# Substitutions in a minibinder against 6-carboxy-5,6,7,8-tetrahydropterin synthase

The starting design was an 87-residue helical minibinder against 6-carboxy-5,6,7,8-tetrahydropterin synthase from a Terriglobia bacterium. All structures and binding outcomes described here were computed, not measured.

Target sequence: MFRVTRQYRFAASHRLHAAGLSEEQNRVLYGKCNNPYGHGHNYVVDVSACGPTDERTGRVLDIRLLDQLVARQVLGPFEHRNLNAEVECFESVVPTSENLAAEICRRLKKNWSTAFPGEWPKLEKIRIAETTRNIFEIRTDEIE

Starting binder: MEELGKKIYELKKKGEEILKKYGETNKAYEKLKKEASEFVDKYIDEFFSLDEEDRESLVILLEVELYRVMRKVGLEEFVEYLMKKVR

Predicted complex (target, then binder):
Amino acid sequence: MFRVTRQYRFAASHRLHAAGLSEEQNRVLYGKCNNPYGHGHNYVVDVSACGPTDERTGRVLDIRLLDQLVARQVLGPFEHRNLNAEVECFESVVPTSENLAAEICRRLKKNWSTAFPGEWPKLEKIRIAETTRNIFEIRTDEIE
Amino acid sequence: MEELGKKIYELKKKGEEILKKYGETNKAYEKLKKEASEFVDKYIDEFFSLDEEDRESLVILLEVELYRVMRKVGLEEFVEYLMKKVR
């Protein structure tokens, strides 16, 4: 049984602003991230799956299938987009890195069987780095 | 940082207006290329006056906003060329 992690990157912009808070409360809570004109990050996303090795290939998973799934469910929807304005789920949810990680995990979990219909491999966790110092992680059994 | 972010927002709006007025045409191509190039030339010193964290954040904002508009007329490689100047 092995854990395999594959890394992906995308640039996106966002603003941290909660509609239920005053302008002052938002500015205190989010600081520079509340800038009304937005700001950007190069997000680094680690996708971790687990499973036994396939006896024929010696691999835990087909990387091409994983890359295709991530391209469709993560990179296409988020890359070079303003998360607040161009991603429907963030119209009513503040696009924090925590909420982005959860949404990525949710999309991959929901669509996992289209790439991997068997019992193995299983999606295990998502890790997202907003910066080299700001890293967020969620496991598939902690969501839904 | 907020002042430069405002300038990036204004560039975004101008780019959207160019696409609305001229469509995805050679005229929009030339106008977008000119506007983006002039913006970078005008504000390059302001990008480098920011601390590293703030600059990186606004550089990426600029990248996102330029890609959104300029990819519609096939200027992706020109966006990469411009971004090298402020990275």

Binder helix 3 made most of the contacts. Its Ser57, Ile60, Leu61 and Val64 lay across target residues Ala11 to Ser13 and Gly38 to Asn42, with Val64 also reaching His80 and Arg81. Its Glu63 and Tyr67 met target His80, while Asp54 and Arg68 formed salt bridges with target Lys32 and Glu86, respectively. From helix 1, Glu2, Lys6 and Tyr9 gathered around target Tyr37. Each design was built on the current lead, initially this sequence, and compared with it.

## 1. G5A

Gly5, in binder helix 1, only grazed target Tyr37. With alanine there, predicted binding was stronger, and this design became the current lead.

Ala5 brushed target Asn35, Tyr37 and Gly38, and binder Met1 and Glu2 gained contacts with target Lys32 and Asn35. Alanine favors a helix more than glycine does, so it may have steadied this end of the binder.

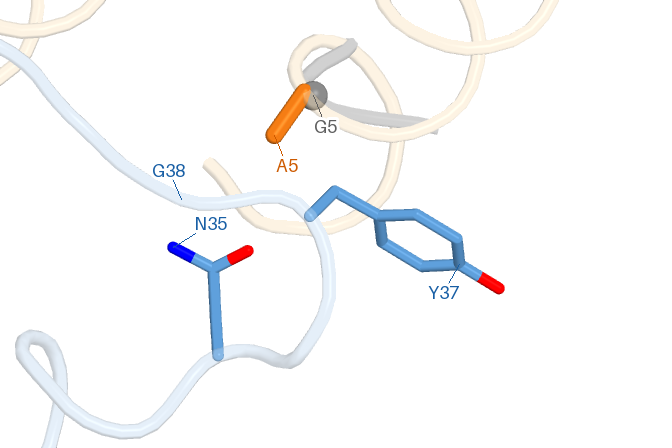
G5A beside target Asn35, Tyr37 and Gly38, with the old side chain in gray, the new one in orange and target residues in blue. Throughout, dashed lines are the polar contacts of just the one model drawn; the text follows the consensus of the predictions, so the two can differ.

## 2. V64Y

Binder Val64 nestled among target Ala11, Ala12, Ser13, His80 and Arg81. The tyrosine design was a poorer predicted binder and was dropped.

Tyr64 retained only Ala11 and His80, and binder Ser57 lost its backbone-to-backbone hydrogen bond with target Gly40. The ring was probably too large for the space, displacing helix 3, and new salt bridges elsewhere did not compensate.

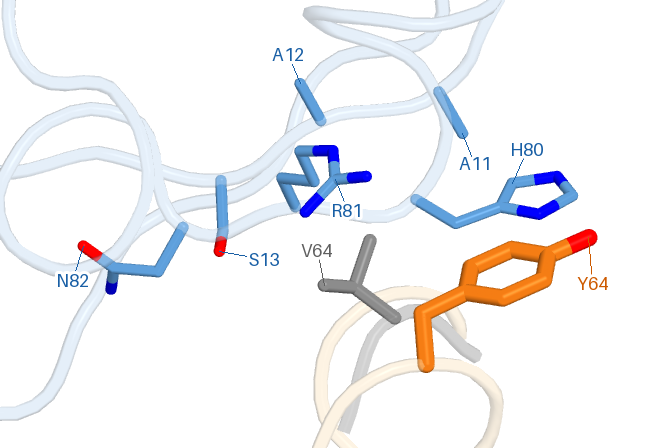
V64Y with target Ala11 to Ser13 and His80 to Asn82.

## 3. I60F and V64Q

Binder Ile60 rested on target Gly40, His41 and Asn42, one helical turn from Val64 and its contacts around target Ala12 and His80. Computed binding went down sharply, and the current lead stood.

The binder could not be placed reliably, so its new contacts are unknown. Added bulk at 60, a polar amide at 64, or both may have spoiled the close hydrophobic fit.

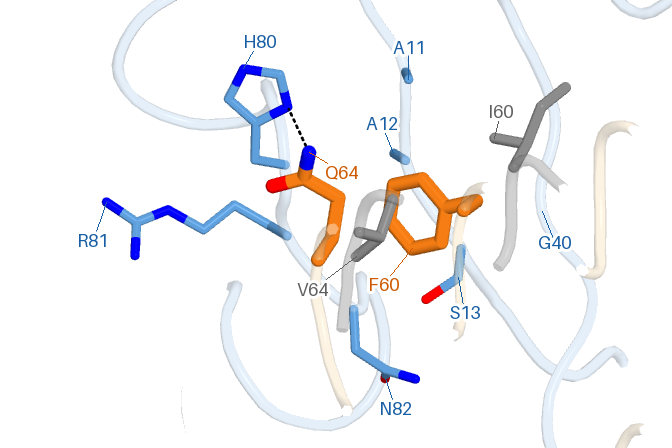
I60F and V64Q with target Ala11 to Ser13, Gly40 and His80 to Asn82.

## 4. L61F and E65A

Binder Leu61 lay against target Gly38 and His39, while Glu65 just reached target Ser13. This design outperformed the current lead in silico, and both substitutions were carried forward.

Phe61 kept the leucine's partners and added Ser13 and Tyr37, whereas Ala65 made no lasting contact. Binder Lys12 also gained a salt bridge with target Glu86. The broad ring plausibly covered the target loop better, although the two substitutions cannot be credited separately.

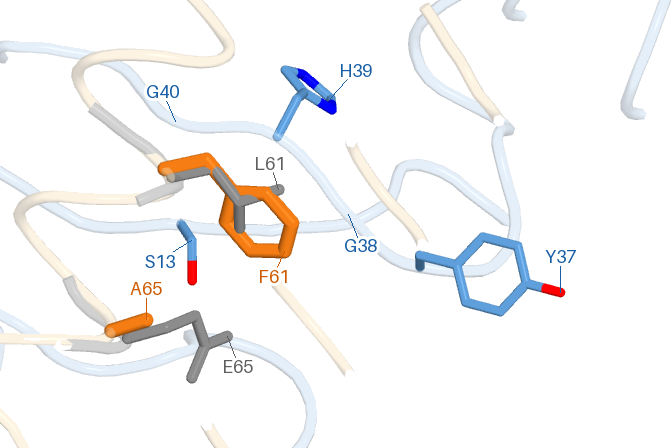
L61F and E65A with target Ser13 and Tyr37 to Gly40.

## 5. K6P and R68N

Binder Lys6 leaned on target Tyr37. Binder Arg68 paired with target Glu86 but also lay close to the positive Arg81. Predicted binding was weaker, so neither substitution was kept.

Asn68 hydrogen-bonded to Glu86 and the His80 backbone, giving up the salt bridge. Pro6 still touched Tyr37, but binder Met1 and Glu2 lost contacts. Either the missing charge or proline's disruption of the helix could account for the result.

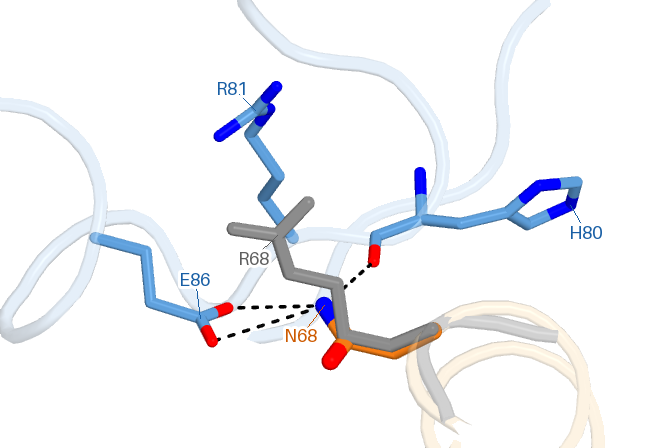
R68N with target His80, Arg81 and Glu86.

## 6. I60V

Binder Ile60 covered target Gly40, His41 and Asn42. Shortening it to valine left computed binding about the same, and the current lead was retained.

Val60 reached the same residues, suggesting that a smaller branched hydrophobic side chain was sufficient.

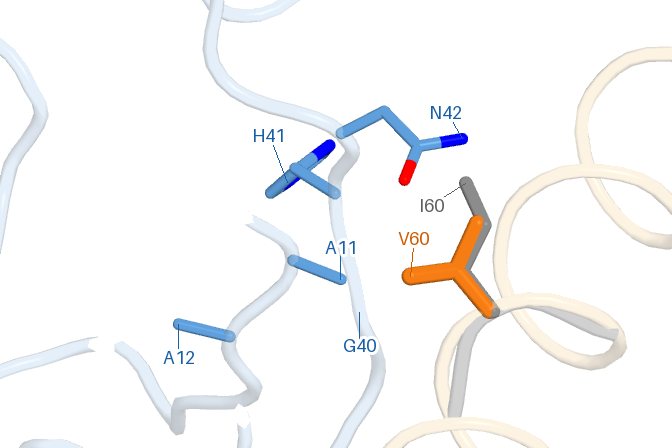
I60V with target Ala11, Ala12 and Gly40 to Asn42.

## 7. D54A and I60V

Here the valine substitution over target Gly40 to Asn42 was combined with replacement of binder Asp54, the salt-bridge partner of target Lys32. Predicted binding hardly changed, and neither substitution was adopted.

Val60 again kept its contacts, while Ala54 lost hold of Lys32. Since I60V alone was neutral, this salt bridge apparently contributed little, perhaps because water competes for charges at the edge of an interface.

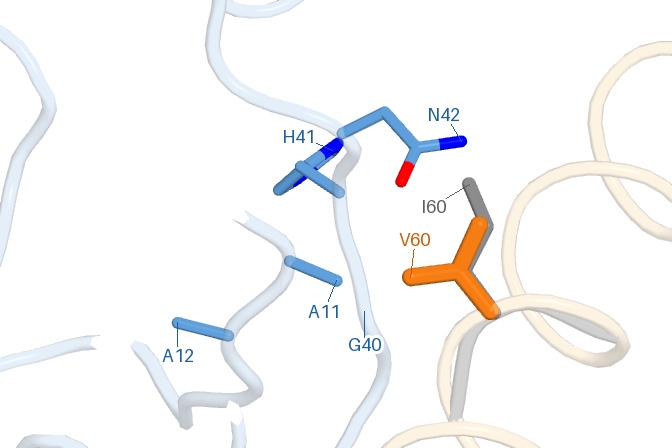
I60V in this design, with target Ala11, Ala12 and Gly40 to Asn42.

## 8. Y9Q and D51P

Binder Tyr9 lay against target Tyr37, and Asp51, in a binder loop, skimmed target Lys32. The design was a far poorer predicted binder and was set aside.

Neither new residue kept a consistent target contact, and binder Glu2 slipped off target Pro36 and Tyr37. Losing the aromatic contact may have loosened helix 1, though proline could also have reshaped the loop.

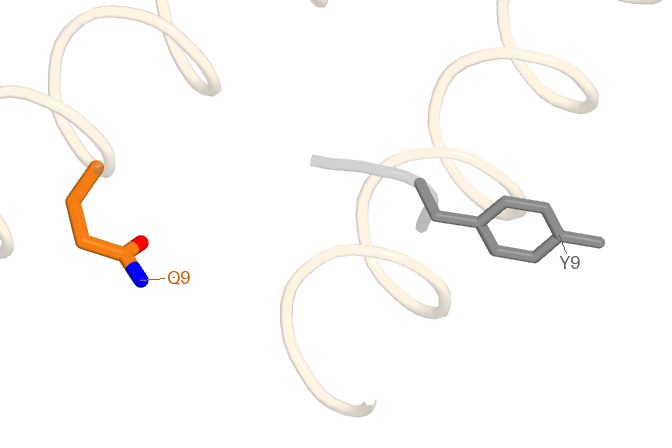
Y9Q, with the old binder laid onto the new pose and no target residue near enough to be drawn.

## 9. A5V and Y67M

Binder Ala5 lightly touched target Asn35, Tyr37 and Gly38, and binder Tyr67 rested against target His80. The pair underperformed badly in silico and was discarded.

Val5 pressed on Tyr37 alone, Met67 still met His80, and binder Met1 and Glu2 lost contacts. Valine, bulkier and less suited to a helix, may have unsettled helix 1, but removing the ring at 67 could also have mattered.

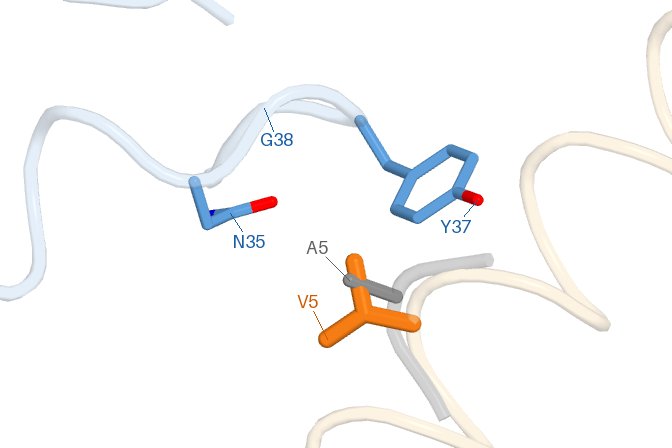
A5V with target Asn35, Tyr37 and Gly38.

## 10. L11I and F61Q

Binder Leu11 had no regular target partner, whereas Phe61 spanned target Ser13 and Tyr37 to His39. Computed binding went down, leaving the current lead in place.

Ile11 likewise stayed off the target. Gln61 hydrogen-bonded to the backbone of Tyr37 and His39 but no longer lay against Ser13 or Tyr37. Those bonds probably did not repay the lost ring surface, although an effect of Ile11 within the binder cannot be excluded.

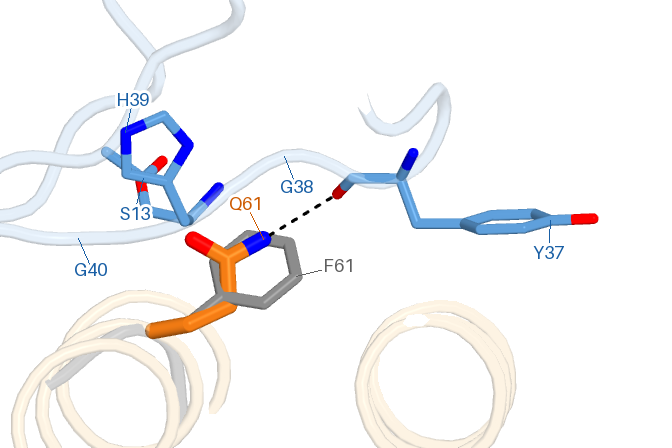
F61Q with target Ser13 and Tyr37 to Gly40.

## 11. K12Q and Y67H

Binder Lys12 formed a salt bridge with target Glu86, and Tyr67 contacted target His80. Together, the substitutions were expected to help, and this design became the current lead.

Gln12 let go of Glu86, while His67 stayed against His80. Binder Arg68 moved away from the like charge of target Arg81 to touch Asn82, and binder Glu63 and Arg71 gained contacts with His80. This rearrangement may explain the gain, but which substitution drove it is unresolved.

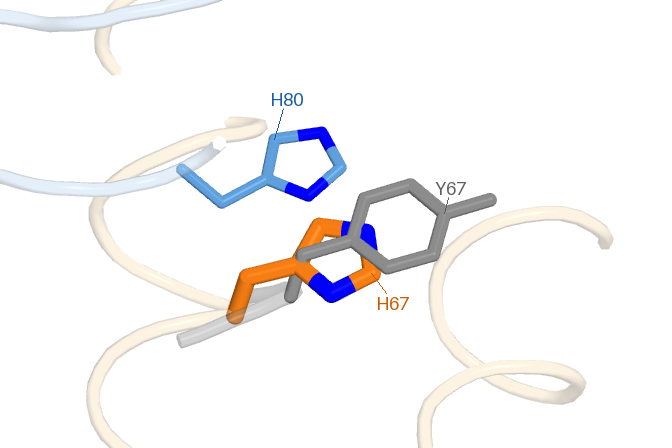
Y67H beside target His80.

## 12. D54T and R68E

Binder Asp54 and Arg68 held salt bridges with target Lys32 and Glu86, respectively. Replacing both gave weaker predicted binding, and the design was not kept.

Thr54 only grazed Lys32. Glu68 hydrogen-bonded to the Asn82 backbone but put a negative charge beside Glu86. Because alanine had been tolerated at 54, the charge reversal was the likelier cause.

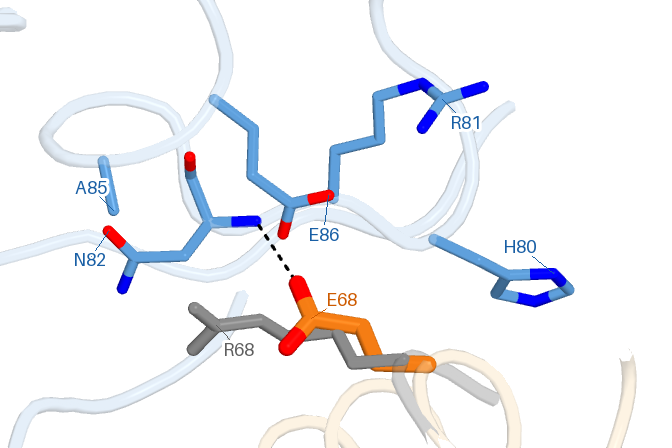
R68E with target His80 to Asn82, Ala85 and Glu86.

## 13. K6D and V69F

Binder Lys6 lay alongside target Tyr37, while Val69 made no sustained target contact. These substitutions were expected to hurt greatly, and both were dropped.

Asp6 hydrogen-bonded to Tyr37 and Phe69 stayed off the target, but binder Met1 and Glu2 lost contacts. Aspartate is a poor helix former and phenylalanine might crowd the binder's fold, though the contacts alone do not explain so large a loss.

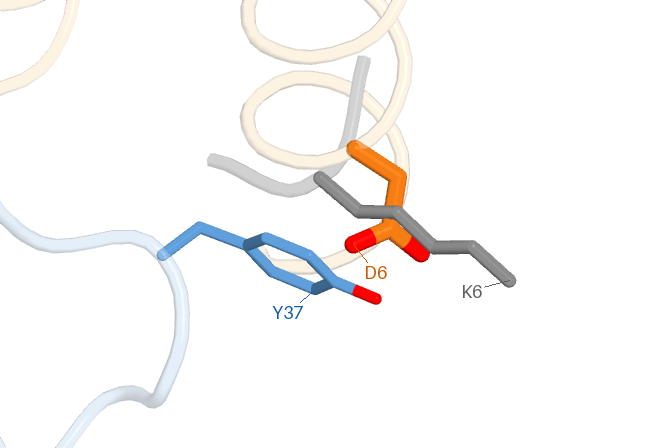
K6D beside target Tyr37.

## 14. F61M

Binder Phe61 touched target Ser13, Tyr37, Gly38 and His39. The methionine design underperformed in silico, so phenylalanine stayed.

Met61 kept the loop contacts but lost Ser13. This single substitution suggests that hydrophobicity alone was not enough, and that the ring's breadth and rigidity mattered.

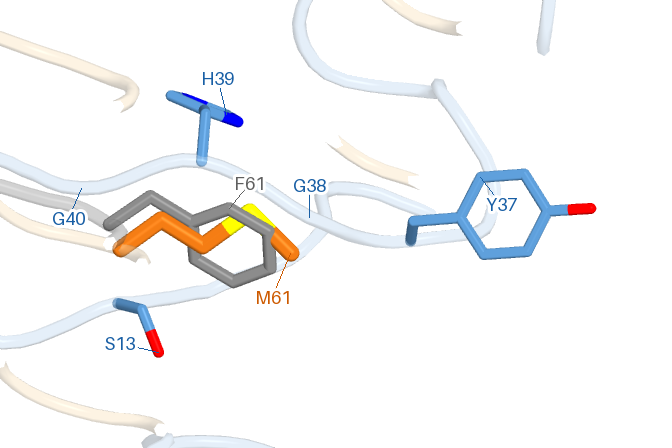
F61M with target Ser13 and Tyr37 to Gly40.

## 15. K6R

Binder Lys6 flanked target Tyr37. With arginine, predicted binding was essentially unchanged, and lysine was retained.

Arg6 made the same contact, probably because either long side chain can lie along an aromatic ring.

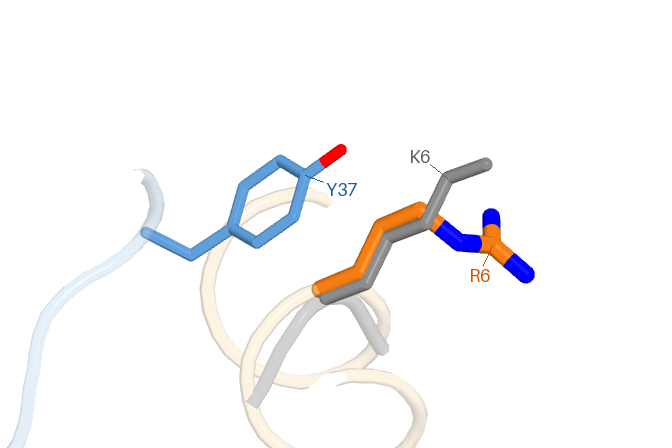
K6R beside target Tyr37.

## 16. Y9F

Binder Tyr9 also bordered target Tyr37. Removing its hydroxyl made no appreciable difference to computed binding, and the current lead stood.

Phe9 preserved the contact, which suggests that the hydroxyl was dispensable.

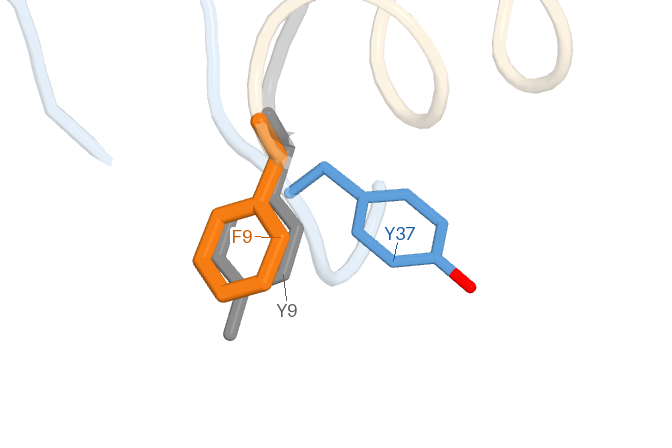
Y9F beside target Tyr37.

## The final design

Design 11 was the best overall, carrying G5A, K12Q, L61F, E65A and Y67H. It was a far better predicted binder than the start, and its interface was modelled with confidence.

Final binder: MEELAKKIYELQKKGEEILKKYGETNKAYEKLKKEASEFVDKYIDEFFSLDEEDRESLVIFLEVALHRVMRKVGLEEFVEYLMKKVR

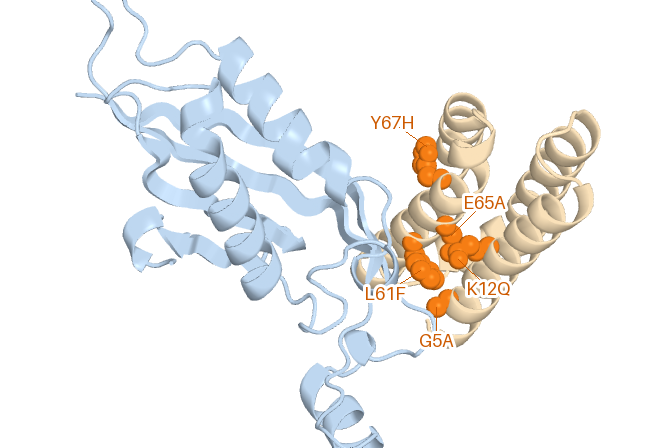
The final complex, with the target in pale blue, the binder in pale orange and side chains that differ from the start as orange spheres.

## What this target wants from a binder

The predictions favor a closely fitted helix 3, with isoleucine or valine at binder position 60 over target Gly40 to Asn42, phenylalanine at 61 across Ser13 and the Tyr37 loop, and compact valine at 64. They also favor designs with arginine at 68 facing target Glu86, and the best had histidine at 67 against His80. The salt bridge from position 54 to target Lys32 appears optional.

Around target Tyr37, the predictions favor alanine at binder position 5, lysine or arginine at 6, and an aromatic ring at 9. Met1 or Glu2 lost contacts in many of the poorer designs, so keeping the start of helix 1 seated seems worthwhile.

The clearest things to avoid are tyrosine at 64 and methionine at 61. On the less certain evidence of paired substitutions, the predictions also disfavor phenylalanine at 60 together with glutamine at 64, glutamine at 9 or 61, a negative charge at 68, and poor helix formers at 5 and 6.